User: The target is glia maturation factor: MGFHHNISPEELKMELPERQPRFVVYSYKYVHDDGRVSYPLCFIFSSPVGCKPEQQMMYAGSKNRLVQTAELTKVFEIRTTDDLTEAWLQEKLSFFR
The starting antibody Fv, numbered sequentially along each chain: VH: EVQLQQSGAELVKAGASVKLSCPASGLSSSNAFSHWVKQRPEQGLEWIGRILPKDGDTKFDPKFQGKATITADTSSNTAYLQLSSLTSEDTAVYYCARLDNSGQIYWGQGTTLTVSS VL: DIQMTQSSSSFSVSLGDRVTITCKATEDINDWLAWYQQKPGSAPRLLISGADNLQTGVPSRFSGSGSGKDYTLSITSLQTEDVATYYCQQFEDTPYTFGGGTKLEIK

Predicted starting complex, target first:
Amino acid sequence: MGFHHNISPEELKMELPERQPRFVVYSYKYVHDDGRVSYPLCFIFSSPVGCKPEQQMMYAGSKNRLVQTAELTKVFEIRTTDDLTEAWLQEKLSFFR
Amino acid sequence: EVQLQQSGAELVKAGASVKLSCPASGLSSSNAFSHWVKQRPEQGLEWIGRILPKDGDTKFDPKFQGKATITADTSSNTAYLQLSSLTSEDTAVYYCARLDNSGQIYWGQGTTLTVSS
Amino acid sequence: DIQMTQSSSSFSVSLGDRVTITCKATEDINDWLAWYQQKPGSAPRLLISGADNLQTGVPSRFSGSGSGKDYTLSITSLQTEDVATYYCQQFEDTPYTFGGGTKLEIK
């Protein structure tokens, strides 16, 4: 699991392995419509379809434990690194309430 | 106050195309995603697709690929749904919905489309 | 694609009942779930977002719960105005699919 700060979603996508699962903690610079800036903390589970099955099972179990133990309320999951886009992240963040 | 005032009811011949509009007022964000939803008479809700108006990014349910086109005009704060090659299966109420940046969903009143043979 | 199943298409209910409506996803949807109420001739009304976040203006007799693939909407002390069709919708991944709906009918 890695923490990422001061990078764009595109830069983050470039750092993720395409065929290995990863847990990522990402501080996203979110510019609101009124010009206000915030840095929501995003927990991202990347589980690409090309991963070995045993790796996917281990990471799925660890995801469930981490979510429960850390009481995470916003879990962002992608199944291909290509899905990690600014539009996708903005959409998820705009819907949360 | 946010209002989505969808275009009026349409009666259209099979084989034709139609373009439905969803102008929004009280919601000034081009970052607010616009969604389209279909509901056939006495049936459930079907998600068609959505657009982010600021860059035109779209996603569709595969069932509507080739049937539906979603566009937006940021200057008029309006989203559009175009349906092509209309059949009786396209007779439905079409809803638009906008998500604001606080997680609220605003629904239009729906546009009834009737496709005649 | 993630499919959403509401196991009951309708319930016969009495005023004052506690009603529980269920929604099951084919994949973990990480609480990215909304519940809607729809009355004939009207657009859906958002009741619950994020699986358990009650929307402003929605009566406190409504609540949401669940996690993973299994979610519920509960109505305590059913009122006449609660007679409607209820839909879940997942926002985990496109297409953002709806459940088939559950209609409440008075006995």

Reply: However plausible they seem, all structures and binding effects here are computed, not measured.

User: What does L:F91I do?

Reply: Predicted binding is stronger, so it is carried forward. In light-chain CDR-L3, L:Ile91 packs against the target's Phe95 and hydrogen-bonds through its backbone to Lys92 (target residues take no prefix). Phenylalanine does the same, so these contacts leave the gain unexplained.

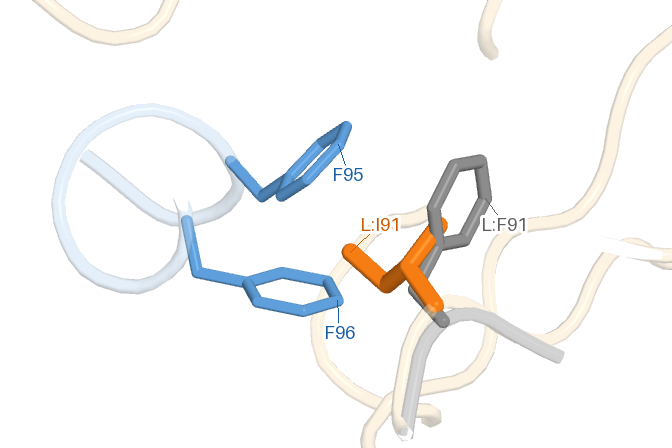
L:F91I near Phe95 and Phe96, with the old side chain gray, the new one orange and target residues blue. Dashes in these pictures mark polar contacts in a single prediction; the text follows the consensus of the predictions, so the two can differ.

User: And L:W32Q?

Reply: It is predicted to impair binding severely. L:Trp32, in CDR-L1, lies against Phe76, Lys92 and Phe96 and hydrogen-bonds to Val75's backbone. Glutamine yields no reliable placement, probably because it cannot cover this largely hydrophobic patch.

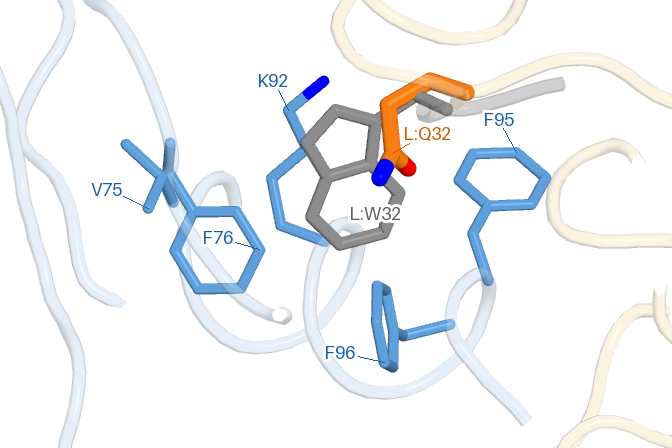
L:W32Q with Val75, Phe76, Lys92 and Phe96.

User: What about heavy-chain H:H35D + H:R50I?

Reply: The variant is far less likely to bind, by the model, and its position is uncertain. It removes H:Arg50's salt bridge to Glu91 and puts an acid where H:His35 grazes that glutamate. Either could hurt.

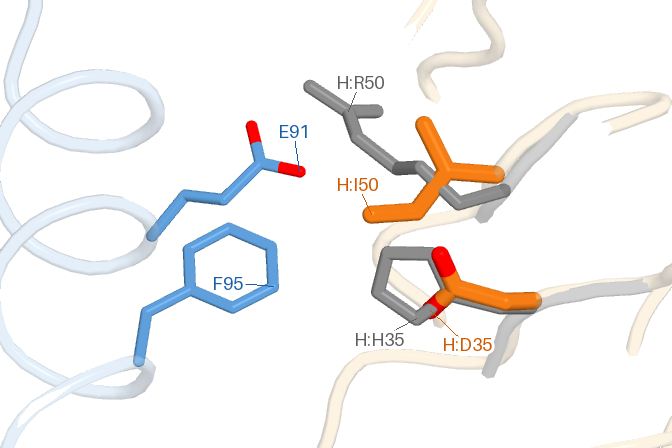
H:H35D + H:R50I overlaid on the earlier pose, by Glu91 and Phe95.

User: How does H:L52F + H:S102N fare?

Reply: It is expected to be a stronger binder and becomes the best design so far. In CDR-H2, H:Phe52 rests on helical Ala87 and Gln90, where leucine only brushes Gln90. In CDR-H3, H:Asn102 trades serine's faint Arg97 contact for hydrogen bonds to His32 and Arg36. Either may contribute.

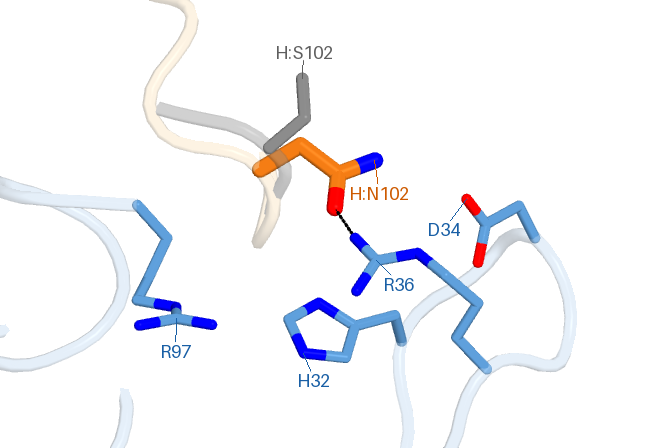
H:S102N with His32, Arg36 and Arg97.

User: What happens with H:N101T + L:W32L + L:I91F?

Reply: Predicted binding is much weaker. H:Thr101 stays against Tyr30 and His32 but lacks asparagine's bond to Val31's backbone. L:Leu32 exchanges tryptophan's broad contacts for Phe95 alone, and L:Phe91 loses the Lys92 hydrogen bond. Losing tryptophan is a plausible cause, though not isolated here.

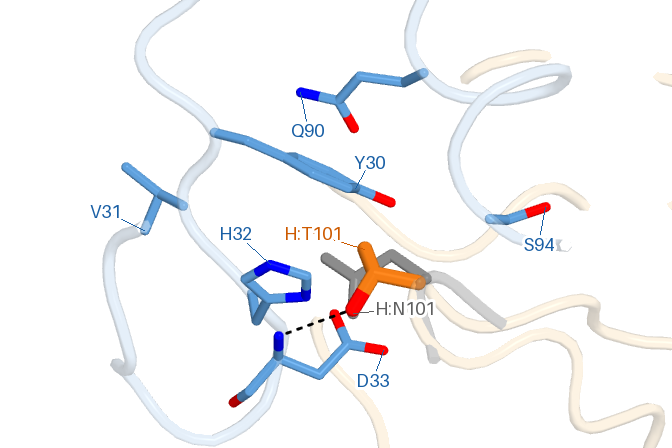
H:N101T with Tyr30, Val31, His32 and Asp33.

User: And H:D100A + H:N101R + L:Q55R?

Reply: Together they are predicted to improve binding, and all are kept. H:Arg101 gives up asparagine's His32 contacts but adds a salt bridge to Asp33 and a hydrogen bond to Gln90. L:Arg55 bonds to Arg97's backbone, where glutamine has no lasting contact. H:Ala100, like aspartate, only skims Ser94. Their shares cannot be separated.

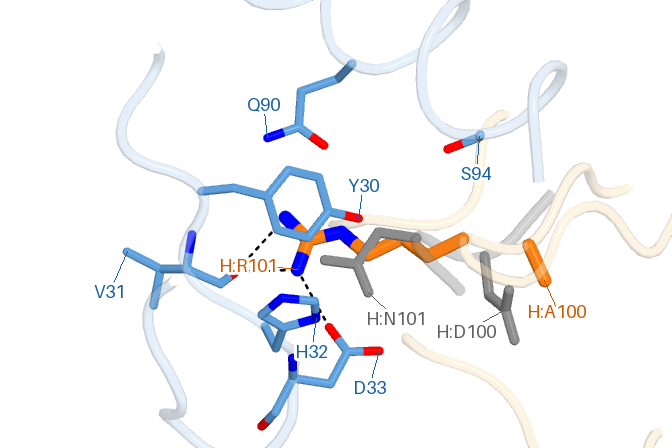
H:D100A + H:N101R with Tyr30, Asp33, Gln90 and Ser94.

User: What does H:R101N + H:G103Y do?

Reply: This variant is expected to be a far weaker binder. H:Asn101 regains His32 but cannot form the Asp33 salt bridge. H:Tyr103 presses on Ser94, which glycine hardly reaches. Both lost charge and added bulk may matter.

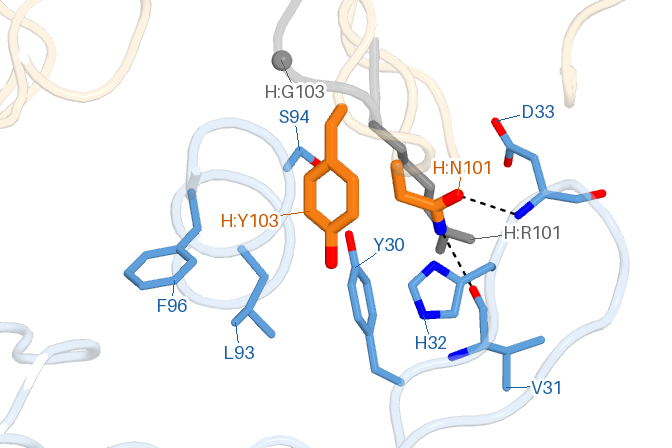
H:R101N + H:G103Y with His32, Asp33 and Ser94.

User: And H:G103N alone?

Reply: Predicted binding is weaker. H:Asn103 gains hydrogen bonds to the backbone of Leu93 and Ser94, but H:Arg101 loses its Tyr30 hydrogen bond and Asp33 salt bridge. A side chain here may disturb how CDR-H3 sits.

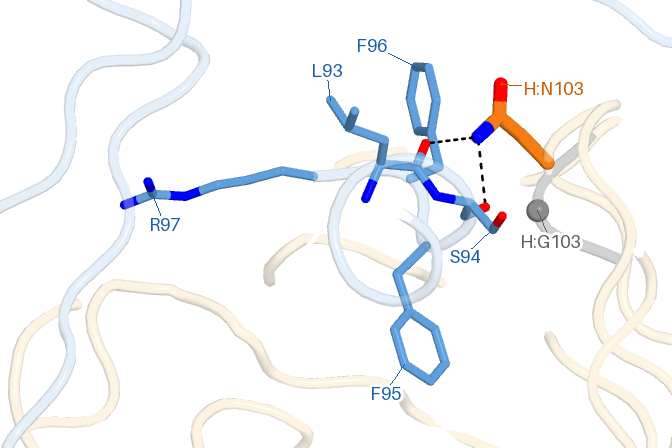
H:G103N with Leu93, Ser94 and Arg97.

User: What about L:N53F?

Reply: Predicted binding is essentially unchanged, so it is not adopted. In CDR-L2, L:Phe53 leans on Arg97, which asparagine merely grazes. Covering this terminal residue seems to add little.

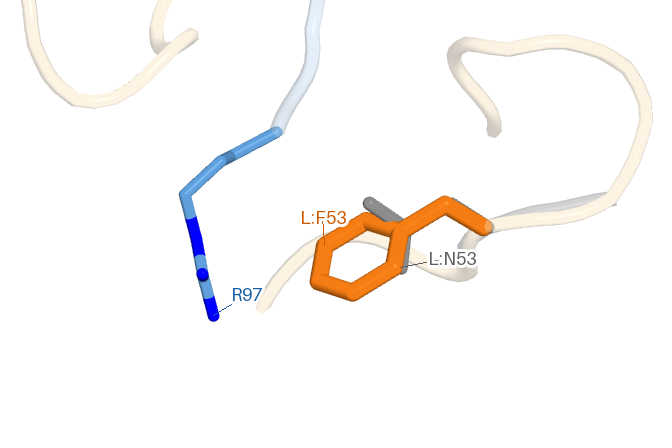
L:N53F beside Arg97.

User: How does H:N31F + L:Y96H fare?

Reply: It is more likely to bind, by the model, and is now the best design so far. In CDR-H1, H:Phe31 swaps asparagine's Asp33 hydrogen bond for packing on Gln90. L:His96 gives up tyrosine's hydrogen bond and packing with Glu91, while H:Phe52 and H:Lys54 settle against Glu86. Broader coverage of the helix may outweigh the losses.

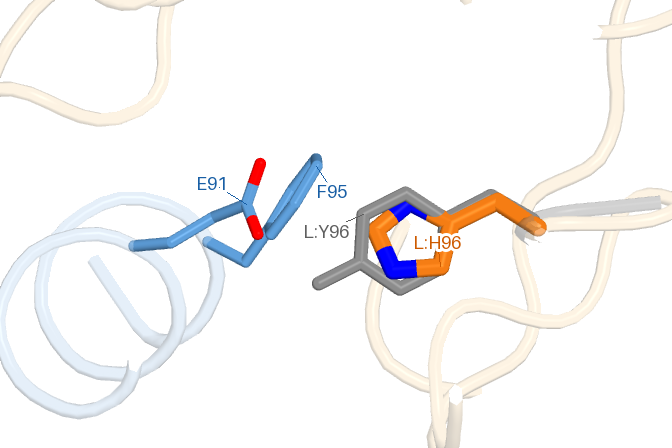
L:Y96H with Glu91 and Phe95.

User: And H:F31M + H:F33K + L:D31N?

Reply: The variant is far less likely to bind, by the model, with no dependable pose. It removes H:Phe31 from Gln90 and H:Phe33 from Ala87, Gln90 and Glu91, whereas L:Asp31 has only a marginal Lys74 contact to lose. Lysine may suit a packing site poorly, even beside a glutamate.

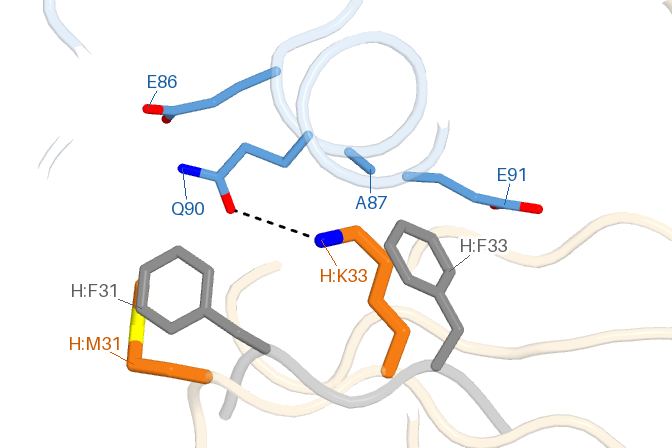
H:F31M + H:F33K with Ala87, Gln90 and Glu91.

User: What does H:F33T do?

Reply: It is predicted to impair binding. H:Thr33 keeps contact with Glu91 and adds a hydrogen bond, but no longer reaches Ala87 or Gln90. The ring's coverage appears more valuable.

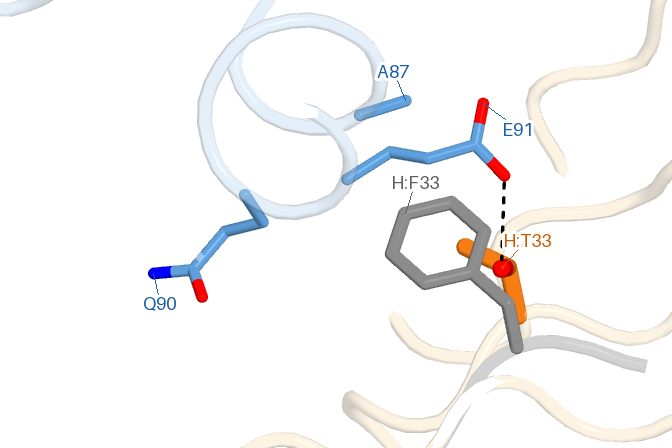
H:F33T with Ala87, Gln90 and Glu91.

User: What about H:F31L + H:R50Y + L:E92T?

Reply: Expect a weaker binder. H:Leu31 leaves Gln90, and H:Tyr50 touches Glu91 without arginine's salt bridge. L:Thr92 escapes the like charge of Glu77 but forfeits salt bridges to Arg79 and Lys92. Lost charge pairing is a reasonable suspect.

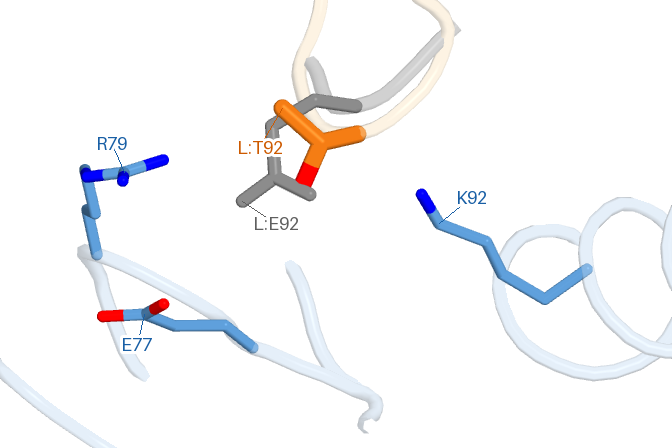
L:E92T with Glu77, Arg79 and Lys92.

User: And H:F31M + L:R55L?

Reply: Predicted binding stays about level, and neither substitution is kept. H:Met31 covers Gln90 as phenylalanine does, while L:Leu55 drops the bond to Arg97's backbone. Neither that ring nor that bond looks essential.

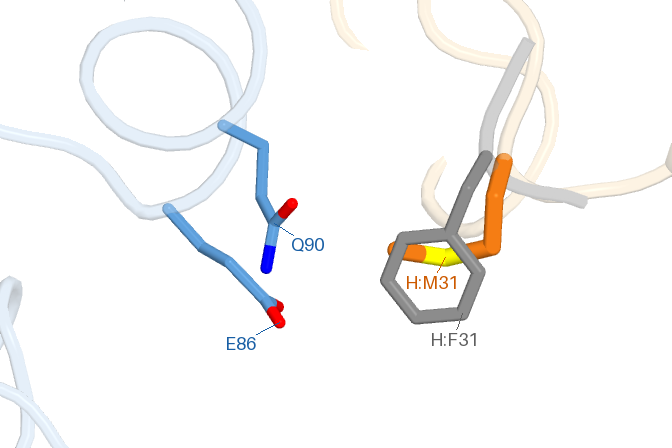
H:F31M with Glu86 and Gln90.

User: What happens with H:D57F + H:G103K + L:W32Q?

Reply: Predicted binding is far weaker. H:Phe57 loses aspartate's contact with Ala87. H:Lys103 exchanges glycine's backbone bond to Ser94 for contacts with Phe96 and Arg97. L:Gln32 retains only a glancing touch on Phe96, and since that substitution is damaging alone, it may suffice here.

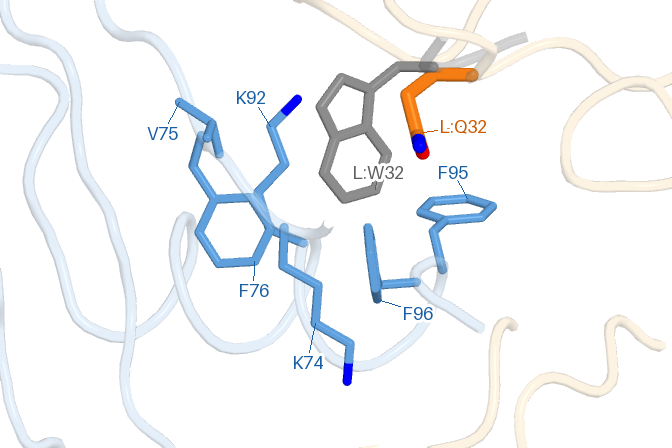
L:W32Q with Val75, Phe76, Phe95 and Phe96.

User: How about H:R101D + L:I91Y?

Reply: The pair is predicted to impair binding greatly. H:Asp101 loses arginine's hold on Tyr30 and Val31 and replaces the Asp33 salt bridge with a bond to its backbone, bringing acids together. L:Tyr91 keeps isoleucine's contacts, though L:Trp32 slips off Phe95. Both may contribute.

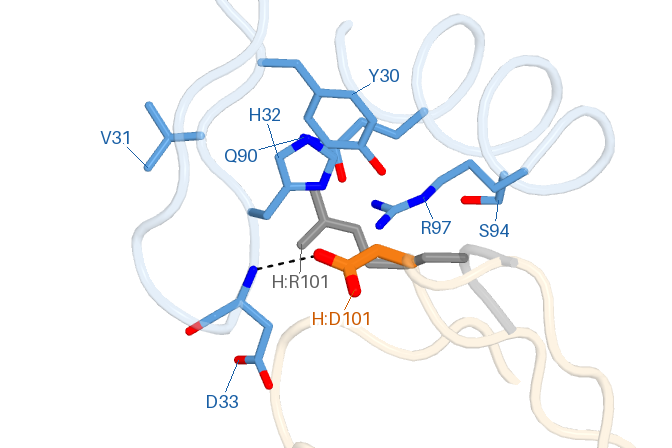
H:R101D with Tyr30, Val31 and Asp33.

User: And H:F31N + H:F52L + L:W32K?

Reply: This is expected to be a much weaker binder, and it finds no convincing placement. It strips the rings from the Glu86, Ala87 and Gln90 surface and from the patch around Phe76, probably weakening both chains' footing.

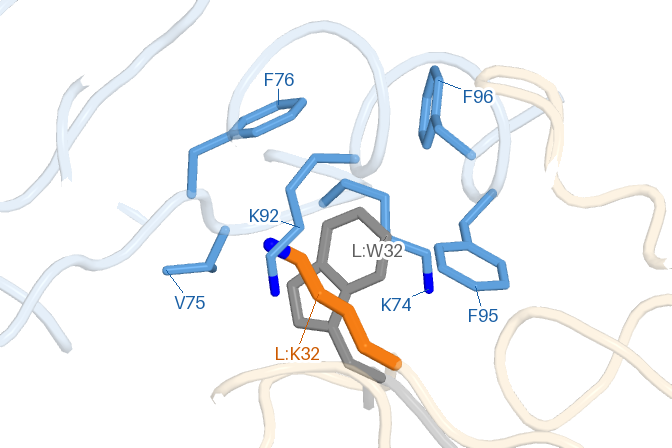
L:W32K overlaid on the earlier pose, by Phe76, Phe95 and Phe96.

User: What does H:L99G + L:N53Y do?

Reply: Predicted binding is much weaker. H:Gly99 loses leucine's packing on Ser94 and Phe95, probably leaving a gap and loosening CDR-H3. L:Tyr53 rests on Arg97, as the neutral phenylalanine variant does, which points toward the glycine without proving it.

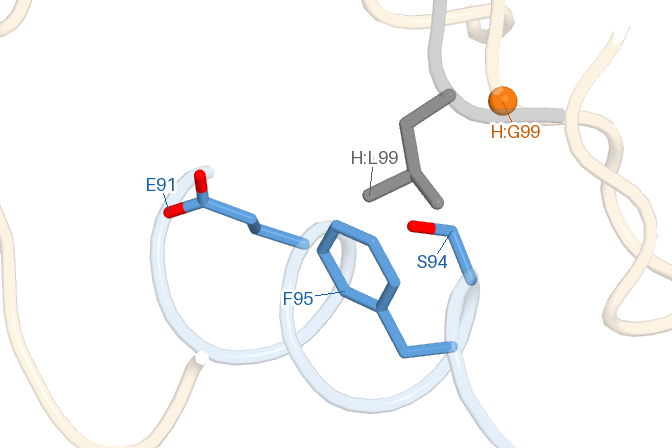
H:L99G with Ser94 and Phe95.

User: Which design is best overall?

Reply: The one combining H:N31F + H:L52F + H:D100A + H:N101R + H:S102N + L:Q55R + L:F91I + L:Y96H. Its predicted binding is far stronger than the starting design's, with a confidently modelled interface.

Its sequence: VH: EVQLQQSGAELVKAGASVKLSCPASGLSSSFAFSHWVKQRPEQGLEWIGRIFPKDGDTKFDPKFQGKATITADTSSNTAYLQLSSLTSEDTAVYYCARLARNGQIYWGQGTTLTVSS VL: DIQMTQSSSSFSVSLGDRVTITCKATEDINDWLAWYQQKPGSAPRLLISGADNLRTGVPSRFSGSGSGKDYTLSITSLQTEDVATYYCQQIEDTPHTFGGGTKLEIK

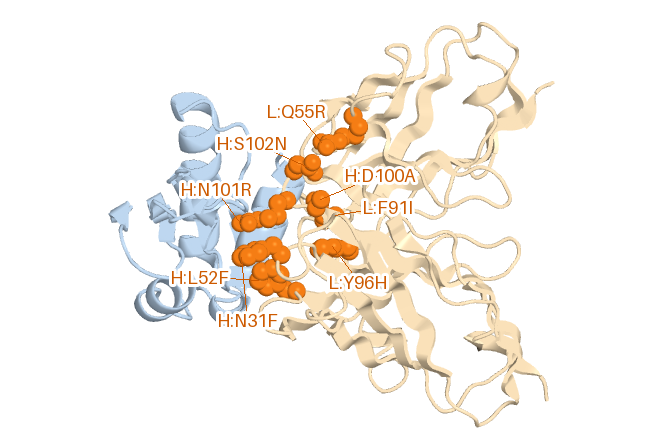
The final complex, with the target pale blue, the binder pale orange and side chains that differ from the start as orange spheres.

User: What does this target want from a binder?

Reply: The predictions favor broad packing along the helix from Glu86 to Phe96. L:Trp32 has the clearest support, covering Phe76, Lys92, Phe95 and Phe96 while bonding to Val75's backbone. H:Phe33 and H:Phe52 cover Ala87 and Gln90, with phenylalanine or methionine at H:31 alongside. Aliphatic H:Leu99 and L:Ile91 suit Phe95.

They also favor complementary charges: H:Arg50 with Glu91, H:Arg101 with Asp33, and L:Glu92 with Arg79 and Lys92, although this evidence comes from combined substitutions.

They disfavor replacing L:Trp32, shrinking H:Phe33 or H:Leu99, placing acids opposite Asp33 or Glu91, and adding a side chain at H:Gly103. Extra packing on Arg97 offers little, and a new hydrogen bond need not repay the contacts it displaces.